# Substitutions in a minibinder against a sarcosine oxidase gamma subunit

An arginine projects from a strand of the target, a sarcosine oxidase subunit gamma family protein from Sphingobium sp., placing a positive charge beside a largely nonpolar patch. The starting design, a 65-residue minibinder, covers this site mainly with its third helix. All structures here are predicted, and every binding outcome is computed from them rather than measured.

Target sequence: MADNCTLSPLGWRGLWDVTLASGPWRDADEAVLRQPADGRLVFAAAPHRRLVIARRDAPGPALDDLPARLVDVSDNWRVLEITGSGGRELLARGVEIDISPSALPIGGVCQTICAGVPVIVHALDDATIELFITASYAPWLAKWLAASLWVMTGRAG

Starting binder: GLVVRDLTLEAFRKTQEEHAGKSDDEIFDYLFEKAKENARDDNDAEMIRILLMSVMKIKLADENS

Predicted complex (target, then binder):
């Protein structure tokens, strides 16, 4: 059962920090950040601040007339894919918040702390979680998760 | 990327079958070098190494049980 959980490093993604000069993002303006429609995510990090997450080689968001600052922050994050039915159970060992399906449904995104490391958790589908880890801590957290998986599966007792 | 998703136990075993006669260490080195093509820096490479080592550890445990 617990053996159905796999950790796969995705490396990096295109990530852009988009910050409005003033005021909170409005829905109509935020819609621009979702283009092109290639499955990219828009995460509300703060009222004035959005984090756009796309595939590795995808173009960044076009801002056109929006009074916003765009910063490529791709180097600051690494992505770990957790696949399998045991993925939420594994991650729950380190996070301080409820990440059960009722608290973090499919498509849900949250920012939290996992084993002392800032992360963004994205429940991609019923068997896949994408974990975004600050780059400097990514090897350490990957090692922590791998050790936790080993313990969870009963191999280390 | 594609190489990242190949760092699973299933992918390890499939690669081993495709490269008949190679040792586990040789398969590890092959997969690590392929996955490193997606590494942006030393941190990426270290994360790849850690996770691939975890796959190898699981593989060896399964063979001994």
């Amino acid at each position: 059962m617990a053996d159905n959980c796999t950790l796969s490093p995705l490396g990096w993604r295109g990530l852009w920090d988009v910050t409005l000069a003033s005021g909170p993002w409005r829905d109509a303006d935020e819609a621009v950040l979702r283009q092109p429609a290639d499955g990219r995510l828009v995460f509300a990090a703060a009222p004035h601040r959005r984090l756009v997450i796309a595939r590795r080689d995808a173009p960044g968001p076009a801002l056109d007339d929006l009074p916003a600052r765009l910063v490529d922050v791709s180097d600051n994050w690494r992505v770990l894919e957790i696949t399998g039915s045991g993925g939420r159970e594994l991650l729950a060992r380190g996070v301080e918040i409820d990440i059960s399906p009722s608290a973090l449904p499919i498509g849900g995104v949250c920012q939290t702390i996992c084993a002392g490391v800032p992360v963004i958790v994205h429940a991609l589908d019923d068997a896949t979680i994408e974990l975004f880890i600050t780059a400097s801590y990514a090897p350490w957290l990957a090692k922590w998760l791998a050790a936790s998986l080993w313990v969870m599966t009963g191999r280390a007792g | 990327g594609l190489v990242v998703r190949d760092l699973t136990l299933e992918a390890f075993r499939k690669t081993q079958e495709e490269h008949a006669g190679k040792s586990d260490d040789e398969i590890f080195d092959y997969l690590f070098e392929k996955a490193k093509e997606n590494a942006r820096d030393d941190n990426d490479a270290e994360m790849i190494r850690i996770l691939l080592m975890s796959v190898m550890k699981i593989k060896l445990a399964d063979e001994n049980s």

Binder Asp41 and Asp44 form salt bridges with that arginine, target Arg78, while binder Met47 and Leu51 lie against target Pro9 and Ala142. Each mutant is made from, and compared with, the best design so far, called the template. Substituted residues always belong to the binder, and the partners named for them belong to the target.

## V4A/R40Q/S54N

Val4 contacts target Pro9 and Leu10, and Ser54 grazes Ala146. Arg40 rests on Trp12, pairs with Asp75 and hydrogen-bonds to the Ser74 backbone, but sits near the like charge of Arg78. Predicted binding is essentially unchanged, and the template stays. Ala4 keeps both contacts, Asn54 settles against Ala146, and Gln40 retains only Trp12. Relief of charge repulsion may offset the lost polar bonds.

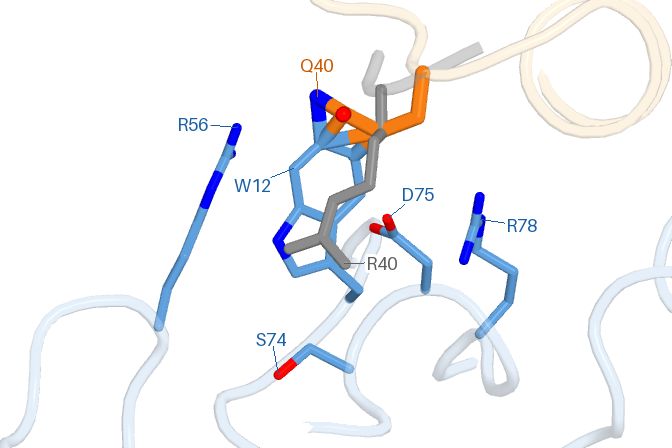
R40Q near target Trp12, Ser74, Asp75 and Arg78, with the old side chain gray, the new one orange and target residues blue. Each close-up shows one of several predicted models, with close polar atoms joined by dashes; the text counts only contacts that most of the models share.

## M47F/V55R

Met47 lies against target Pro9, Arg78, Ala138 and Ala142; Val55 has no stable partner. This pair far outperforms the template in prediction, and both substitutions are carried forward. Phe47 extends the methionine's contacts to Val79, Leu80 and Pro139, while Arg55 meets Thr6 and hydrogen-bonds to Ser8. The binder shifts, its Asn43 gaining a hydrogen bond to target Arg78 as its Leu7 and Thr8 lose contact. The ring probably fills the hollow between strands and helix more completely, although either substitution could drive the gain.

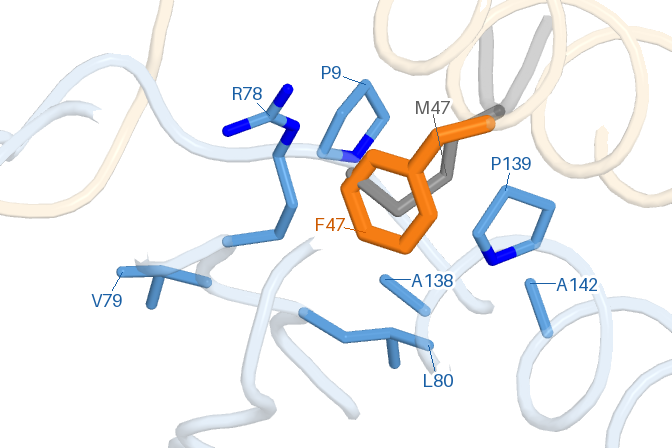
M47F among target Pro9, Arg78, Val79, Leu80, Ala138, Pro139 and Ala142.

## F47I/I58Y

Phe47 occupies that hollow, whereas Ile58 only brushes target Trp150. The mutant is predicted to bind about as strongly as the template, which is retained. Ile47 keeps just Arg78, Ala138 and Pro139. Tyr58 spreads over Leu149, Trp150, Thr153 and Arg155, hydrogen-bonding to Thr153 and nearby backbone. A gain at the edge may balance a loss at the center.

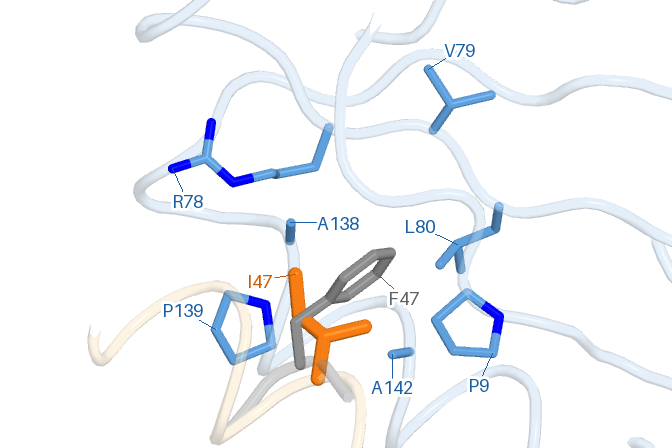
F47I with target Pro9, Arg78, Leu80, Ala138 and Pro139.

## D44N/L51M

Asp44 forms a salt bridge with target Arg78, and Leu51 nestles among Leu7, Ser8, Pro9, Leu80 and Ala142. The mutant is likely a far poorer binder than the template. No reliable arrangement of the complex emerges. Asparagine removes the charge and methionine replaces a branched side chain with a longer, flexible one, so either could be responsible.

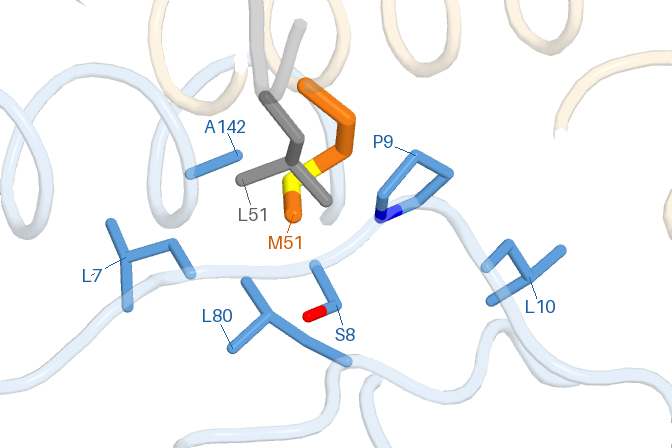
L51M among target Leu7, Ser8, Pro9, Leu80 and Ala142.

## L2A/L9Y/D41N

Leu2 and Leu9 make no lasting contact, while Asp41 pairs with target Arg78. Here the substitutions sharply lower predicted binding. Asn41 scarcely reaches Arg78, and binder Arg5 loses its salt bridge to target Glu81. Weaker charge pairing is a plausible cause, though Ala2 and Tyr9, still off the interface, could disturb the binder's own fold.

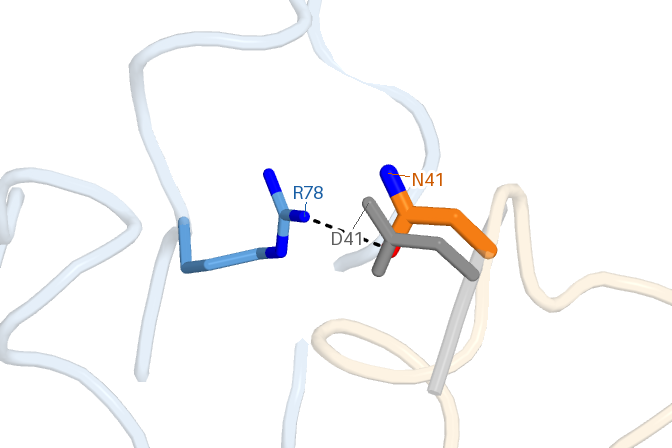
D41N beside target Arg78.

## S54A/I58Y/K59H

Ser54 lightly touches target Leu7, Ala146 and Leu149; Ile58 brushes Trp150, and Lys59 lies against it. Predicted binding is impaired. Tyr58 hydrogen-bonds to Asn4 and contacts Leu149, Thr153 and Arg155, but neither it nor His59 holds Trp150, and Ala54 only skims Ala146. The tyrosine's added contacts apparently do not guarantee a better interface.

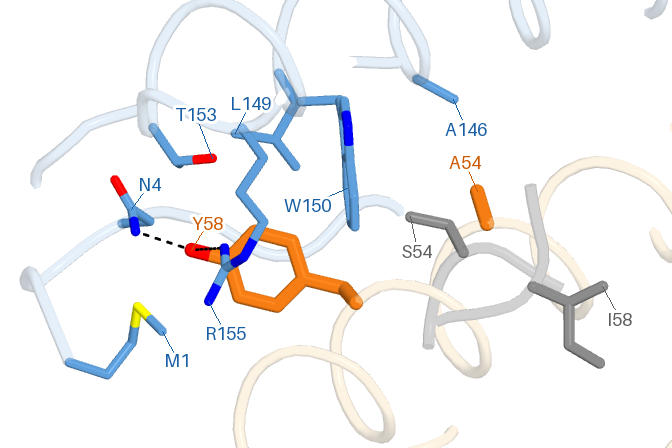
I58Y and S54A near target Asn4, Ala146, Leu149, Trp150, Thr153 and Arg155, with the old binder laid onto the new pose.

## D6P/I50Y/N64D

Ile50 covers target Pro139, Ala142 and Lys143; Asp6 and Asn64 have no regular partners. In prediction, this set underperforms the template. Tyr50 meets the same residues as isoleucine, Pro6 and Asp64 stay unengaged, and binder Ser54 and Leu60 pick up target Ala146 and Ala147, respectively. These contacts do not explain the decline.

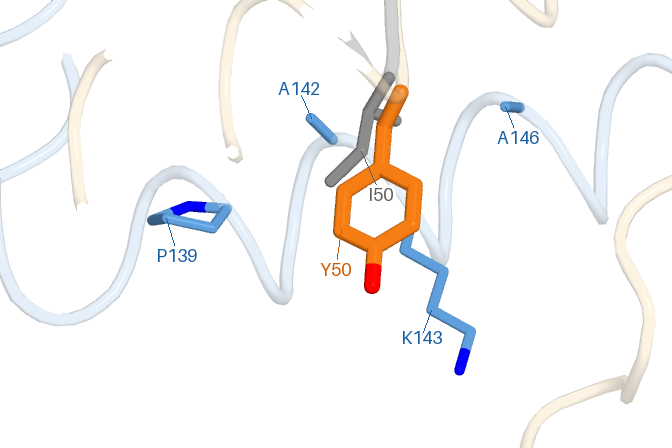
I50Y against target Pro139, Ala142, Lys143 and Ala146.

## D6L/S54I

Asp6 is free of the target, and Ser54 sits at the margin of target Leu7, Ala146 and Leu149. The mutant is expected to bind far less strongly than the template, and its position on the target is uncertain. Since asparagine was tolerated at position 54 in the starting design, isoleucine's branching near the backbone may matter more than its size. Leu6 may also contribute.

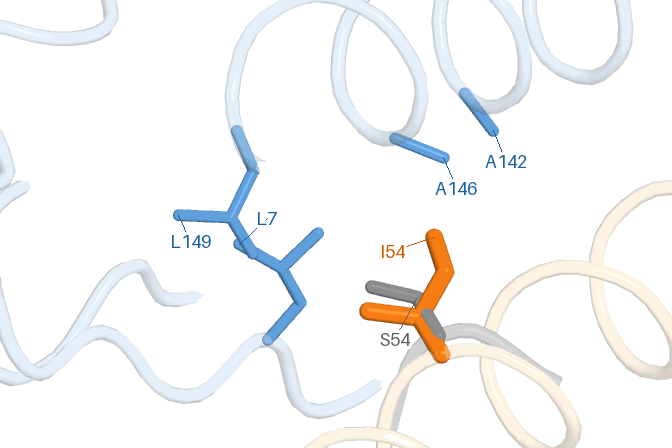
S54I near target Leu7, Ala142, Ala146 and Leu149.

## V3D/L51Y

Val3 barely reaches target Trp12, while Leu51 fills the space between the Leu7–Pro9 strand, Leu80 and Ala142. The result is likely a much poorer binder, for which modelling finds no dependable placement. A large ring with a polar hydroxyl may not fit this nonpolar pocket, although Asp3 is not tested separately.

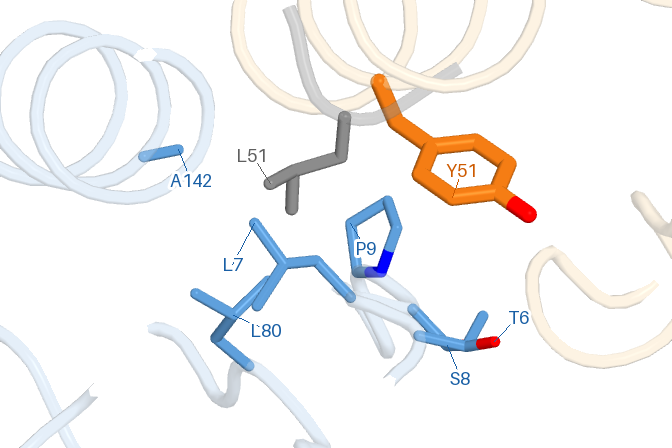
L51Y among target Thr6, Leu7, Ser8, Pro9, Leu80 and Ala142.

## V4L/T8L/L51F

Val4 and Thr8 have no consistent contacts in this template; Leu51 sits in its pocket beside target Pro9 and Leu80. These substitutions greatly reduce predicted binding, and the complex cannot be modelled with confidence. Phenylalanine has no hydroxyl, so if position 51 is responsible, ring shape and bulk are likelier obstacles than polarity.

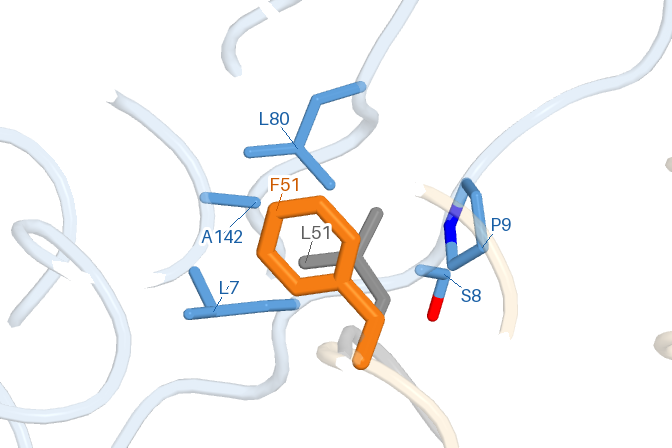
L51F among target Leu7, Ser8, Pro9, Leu80 and Ala142.

## D41E/L60F/D62E

Asp41 pairs with target Arg78, Leu60 contacts Lys143, and Asp62 has no steady partner. Computed binding is severely impaired, with no trustworthy docked structure. Both acidic substitutions preserve charge, so the longer reach of Glu41 or the bulk of Phe60 may be at fault, but there are no contacts to decide the matter.

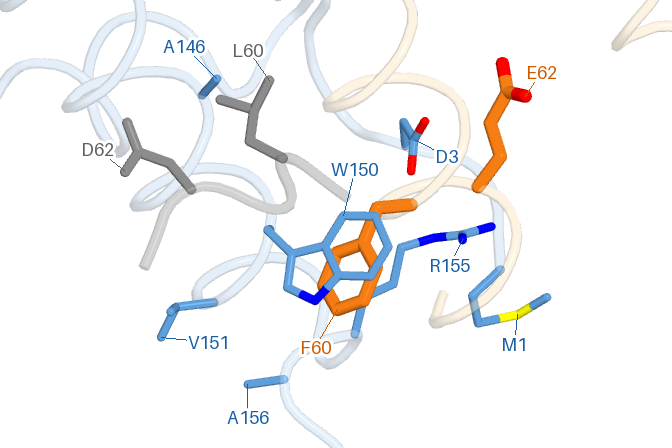
L60F and D62E near target Asp3, Ala146, Trp150 and Arg155, with the mutant laid onto the template's pose.

## L51A/D62E

Leu51 bridges target Leu7, Ser8, Pro9, Leu80 and Ala142, while Asp62 is unengaged. The pair falls below the template in predicted binding. Ala51 retains only Pro9, and Glu62 hydrogen-bonds to Asn4. The binder shifts, bringing its Leu52 onto target Pro9 and its Ser54 onto Ala146, but parting its Arg5 from target Glu81. Alanine probably underfills a pocket that seems matched to leucine's shape.

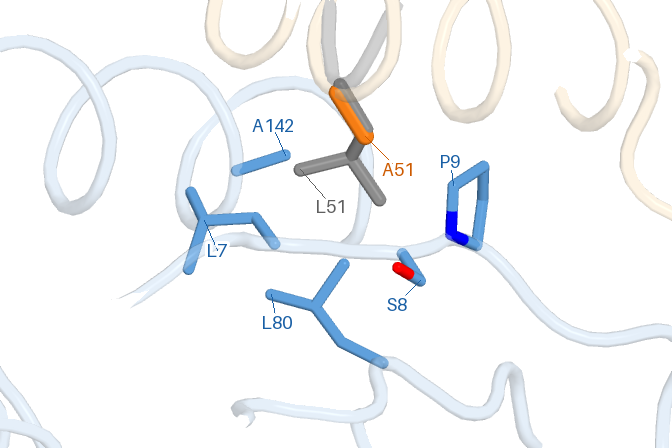
L51A with target Leu7, Ser8, Pro9, Leu80 and Ala142.

## I50V/I58Q/K59F

Ile50 rests on target Pro139, Ala142 and Lys143, Ile58 grazes Trp150, and Lys59 leans on the same tryptophan. The mutant is predicted to bind far more strongly and becomes the template. Val50 keeps Ala142 and Lys143, Gln58 hydrogen-bonds to the Cys5 backbone, and Phe59 finds no stable partner. The new bond may anchor the end of the helix, and valine may let it seat more closely, but no substitution can be credited alone.

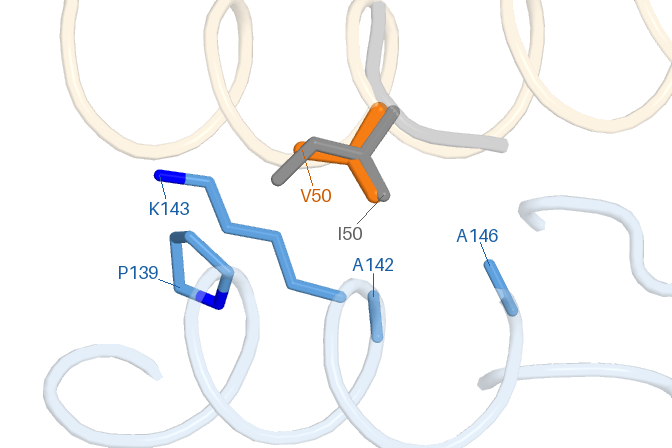
I50V against target Pro139, Ala142, Lys143 and Ala146.

## D24F/R55A/Q58Y

Asp24 is off the interface, Arg55 lies along target Thr6, and Gln58 bonds to the Cys5 backbone. This mutant is likely a much poorer binder than the new template. Phe24 and Ala55 have no steady partners, and binder Leu51 loses target Ser8. Tyr58 exchanges Cys5 for a hydrogen bond to Asn4 and contacts with Leu149, Thr153 and Arg155. A looser hold on the target's N-terminal segment may explain the loss.

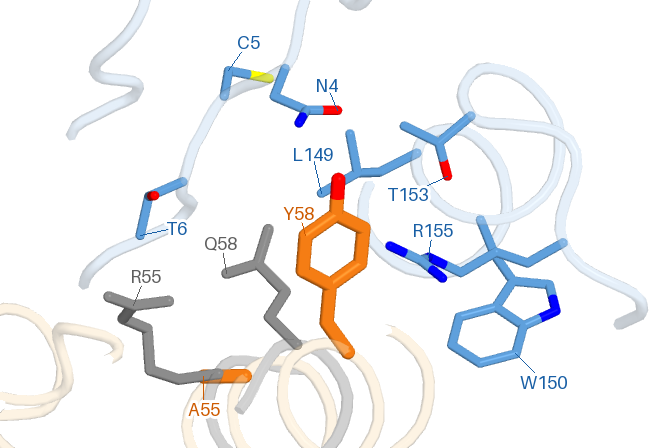
Q58Y and R55A near target Asn4, Cys5, Thr6, Leu149, Thr153 and Arg155.

## D44Y/S54V

Asp44 pairs with target Arg78, and Ser54 skims Leu7, Ala146 and Leu149. Here predicted binding drops steeply, leaving no credible model of the complex. Tyrosine cannot form the salt bridge, and valine branches near the backbone as isoleucine does. Both resemble changes in earlier weak mutants, so their effects cannot be separated.

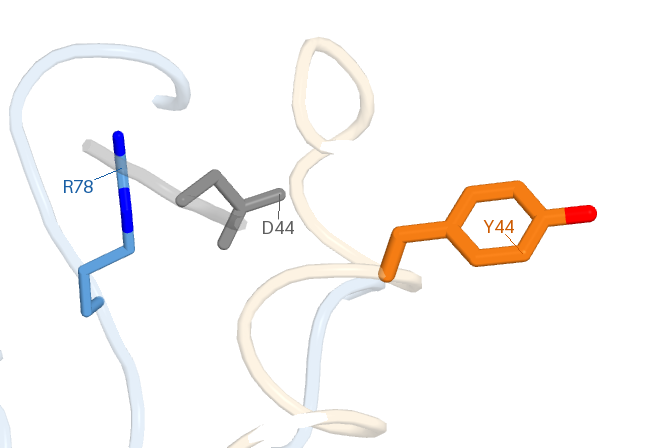
D44Y beside target Arg78, with the mutant laid onto the template's pose.

## V3P/D44H/K57Q

Val3 has no lasting contact, Asp44 pairs with target Arg78, and Lys57 lies on Trp150. Modelled binding is impaired. His44 still touches Arg78 but forms no salt bridge, Gln57 hardly reaches Trp150, and Pro3 remains free. Binder Arg55 gains hydrogen bonds to target Ser8 and the Leu7 backbone, which apparently do not compensate for those losses.

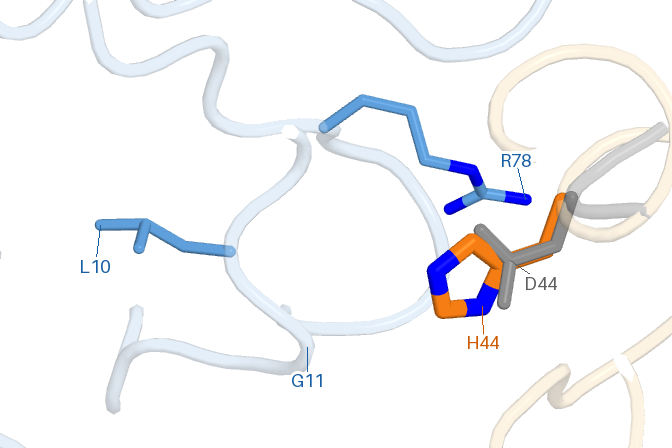
D44H near target Leu10, Gly11 and Arg78.

## R5E/E46R/L51M

Arg5 contacts target Ser8 and pairs with Glu81, Glu46 contacts Pro139 and pairs with Lys143, and Leu51 occupies its pocket. The set stands far below the template in predicted binding and yields no well-defined complex. Each charge reversal would turn an attraction into a repulsion, and Met51 may add a poorer fit.

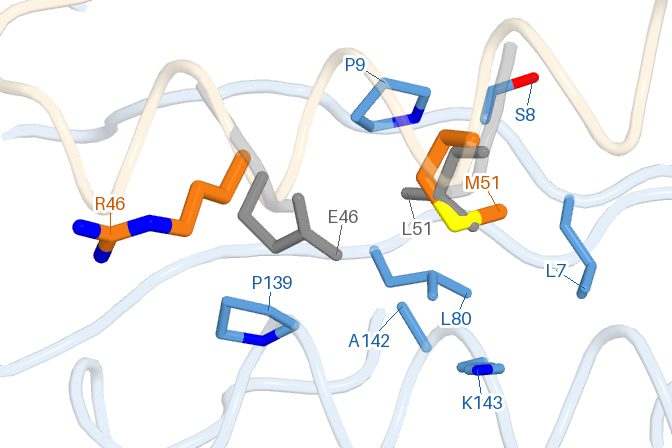
L51M and E46R near target Leu7, Pro9, Leu80, Pro139, Ala142 and Lys143.

## F47Y/R55W

Phe47 fills the hollow that includes target Val79 and Leu80, and Arg55 contacts Thr6. The mutant is expected to bind much less strongly than the template. Tyr47 hydrogen-bonds to the Val79 backbone but no longer lies against Val79 or Leu80. Trp55 leaves Thr6 for Ser8 and a bond to the Leu7 backbone. Binder Asn43, Ile48 and Leu51 lose packing against target Ala135, Pro9 and Ser8, respectively. The hydroxyl or the bulky indole may unseat the helix at a cost the new bonds cannot repay.

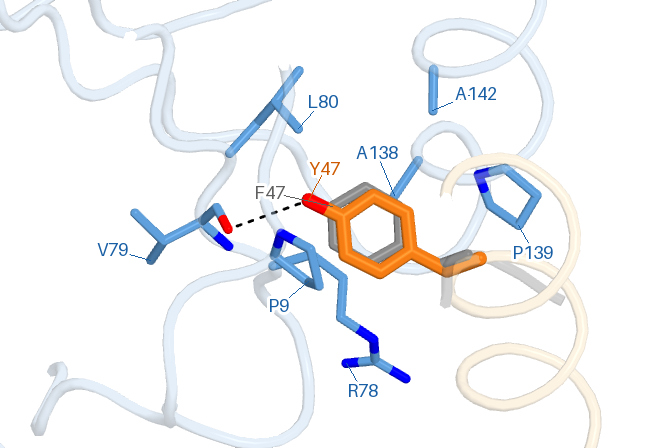
F47Y among target Pro9, Arg78, Val79, Leu80, Ala138, Pro139 and Ala142.

## R5N/N43R/D44T

Arg5 pairs with target Glu81 and Asp44 with Arg78. Asn43 hydrogen-bonds to Arg78 and the Ala135 backbone and touches Pro139. The mutant is likely a far poorer binder, and its docking is unresolved. The substitutions remove both salt bridges and put a positive charge near Arg78, which together probably disrupt the polar side of the interface.

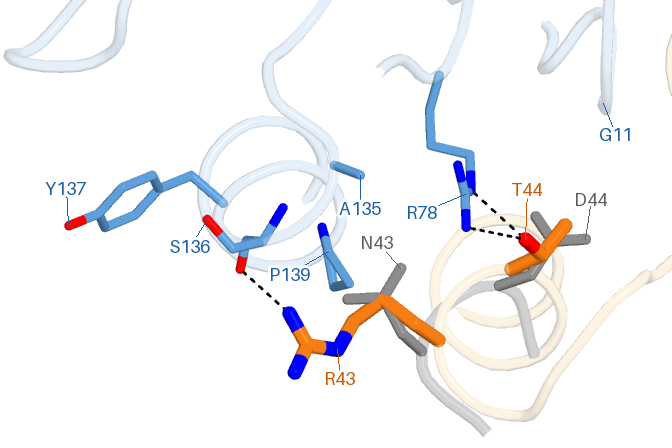
N43R and D44T near target Arg78, Ala135, Ser136 and Pro139.

## What the predictions favor

The best design carries M47F/I50V/V55R/I58Q/K59F. It is predicted to bind far better than the starting design, with a confidently modelled interface.

Final binder: GLVVRDLTLEAFRKTQEEHAGKSDDEIFDYLFEKAKENARDDNDAEFIRVLLMSRMKQFLADENS

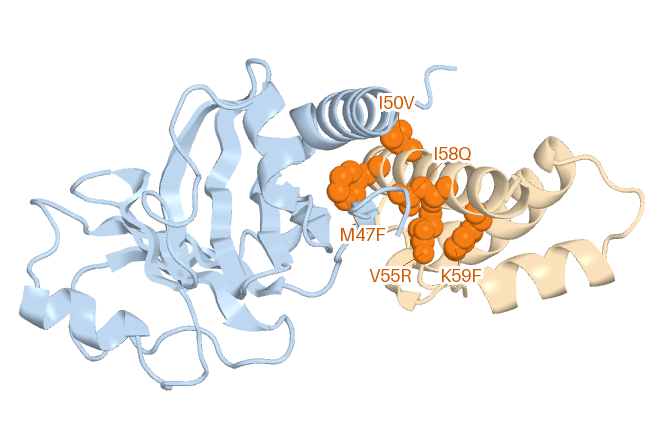
The final complex, with the target pale blue, the binder pale orange and side chains that differ from the start as orange spheres.

The predictions favor a nonpolar center on the binder's third helix: phenylalanine at 47, reaching target Val79 and Leu80, and leucine at 51, between target Pro9 and Ala142. Compact valine suits position 50, and serine is retained at 54.

Around this center, they favor complementary polar groups. Binder Asp41, Asn43 and Asp44 surround target Arg78, while binder Arg5, Arg40 and Glu46 pair with target Glu81, Asp75 and Lys143, respectively; the Arg40 pairing appears the most dispensable. Farther along, binder Arg55 and Gln58 hold target Thr6 and the Cys5 backbone, and binder Lys57 covers target Trp150.

Predicted binding falls in every mutant that replaces binder Leu51, Asp41 or Asp44, reverses a paired charge, puts valine or isoleucine at 54, or puts tyrosine at 47 or 50. Because substitutions always come in groups, these are patterns rather than isolated effects. They favor a close central fit and intact salt bridges over extra bulk or additional contacts at the rim.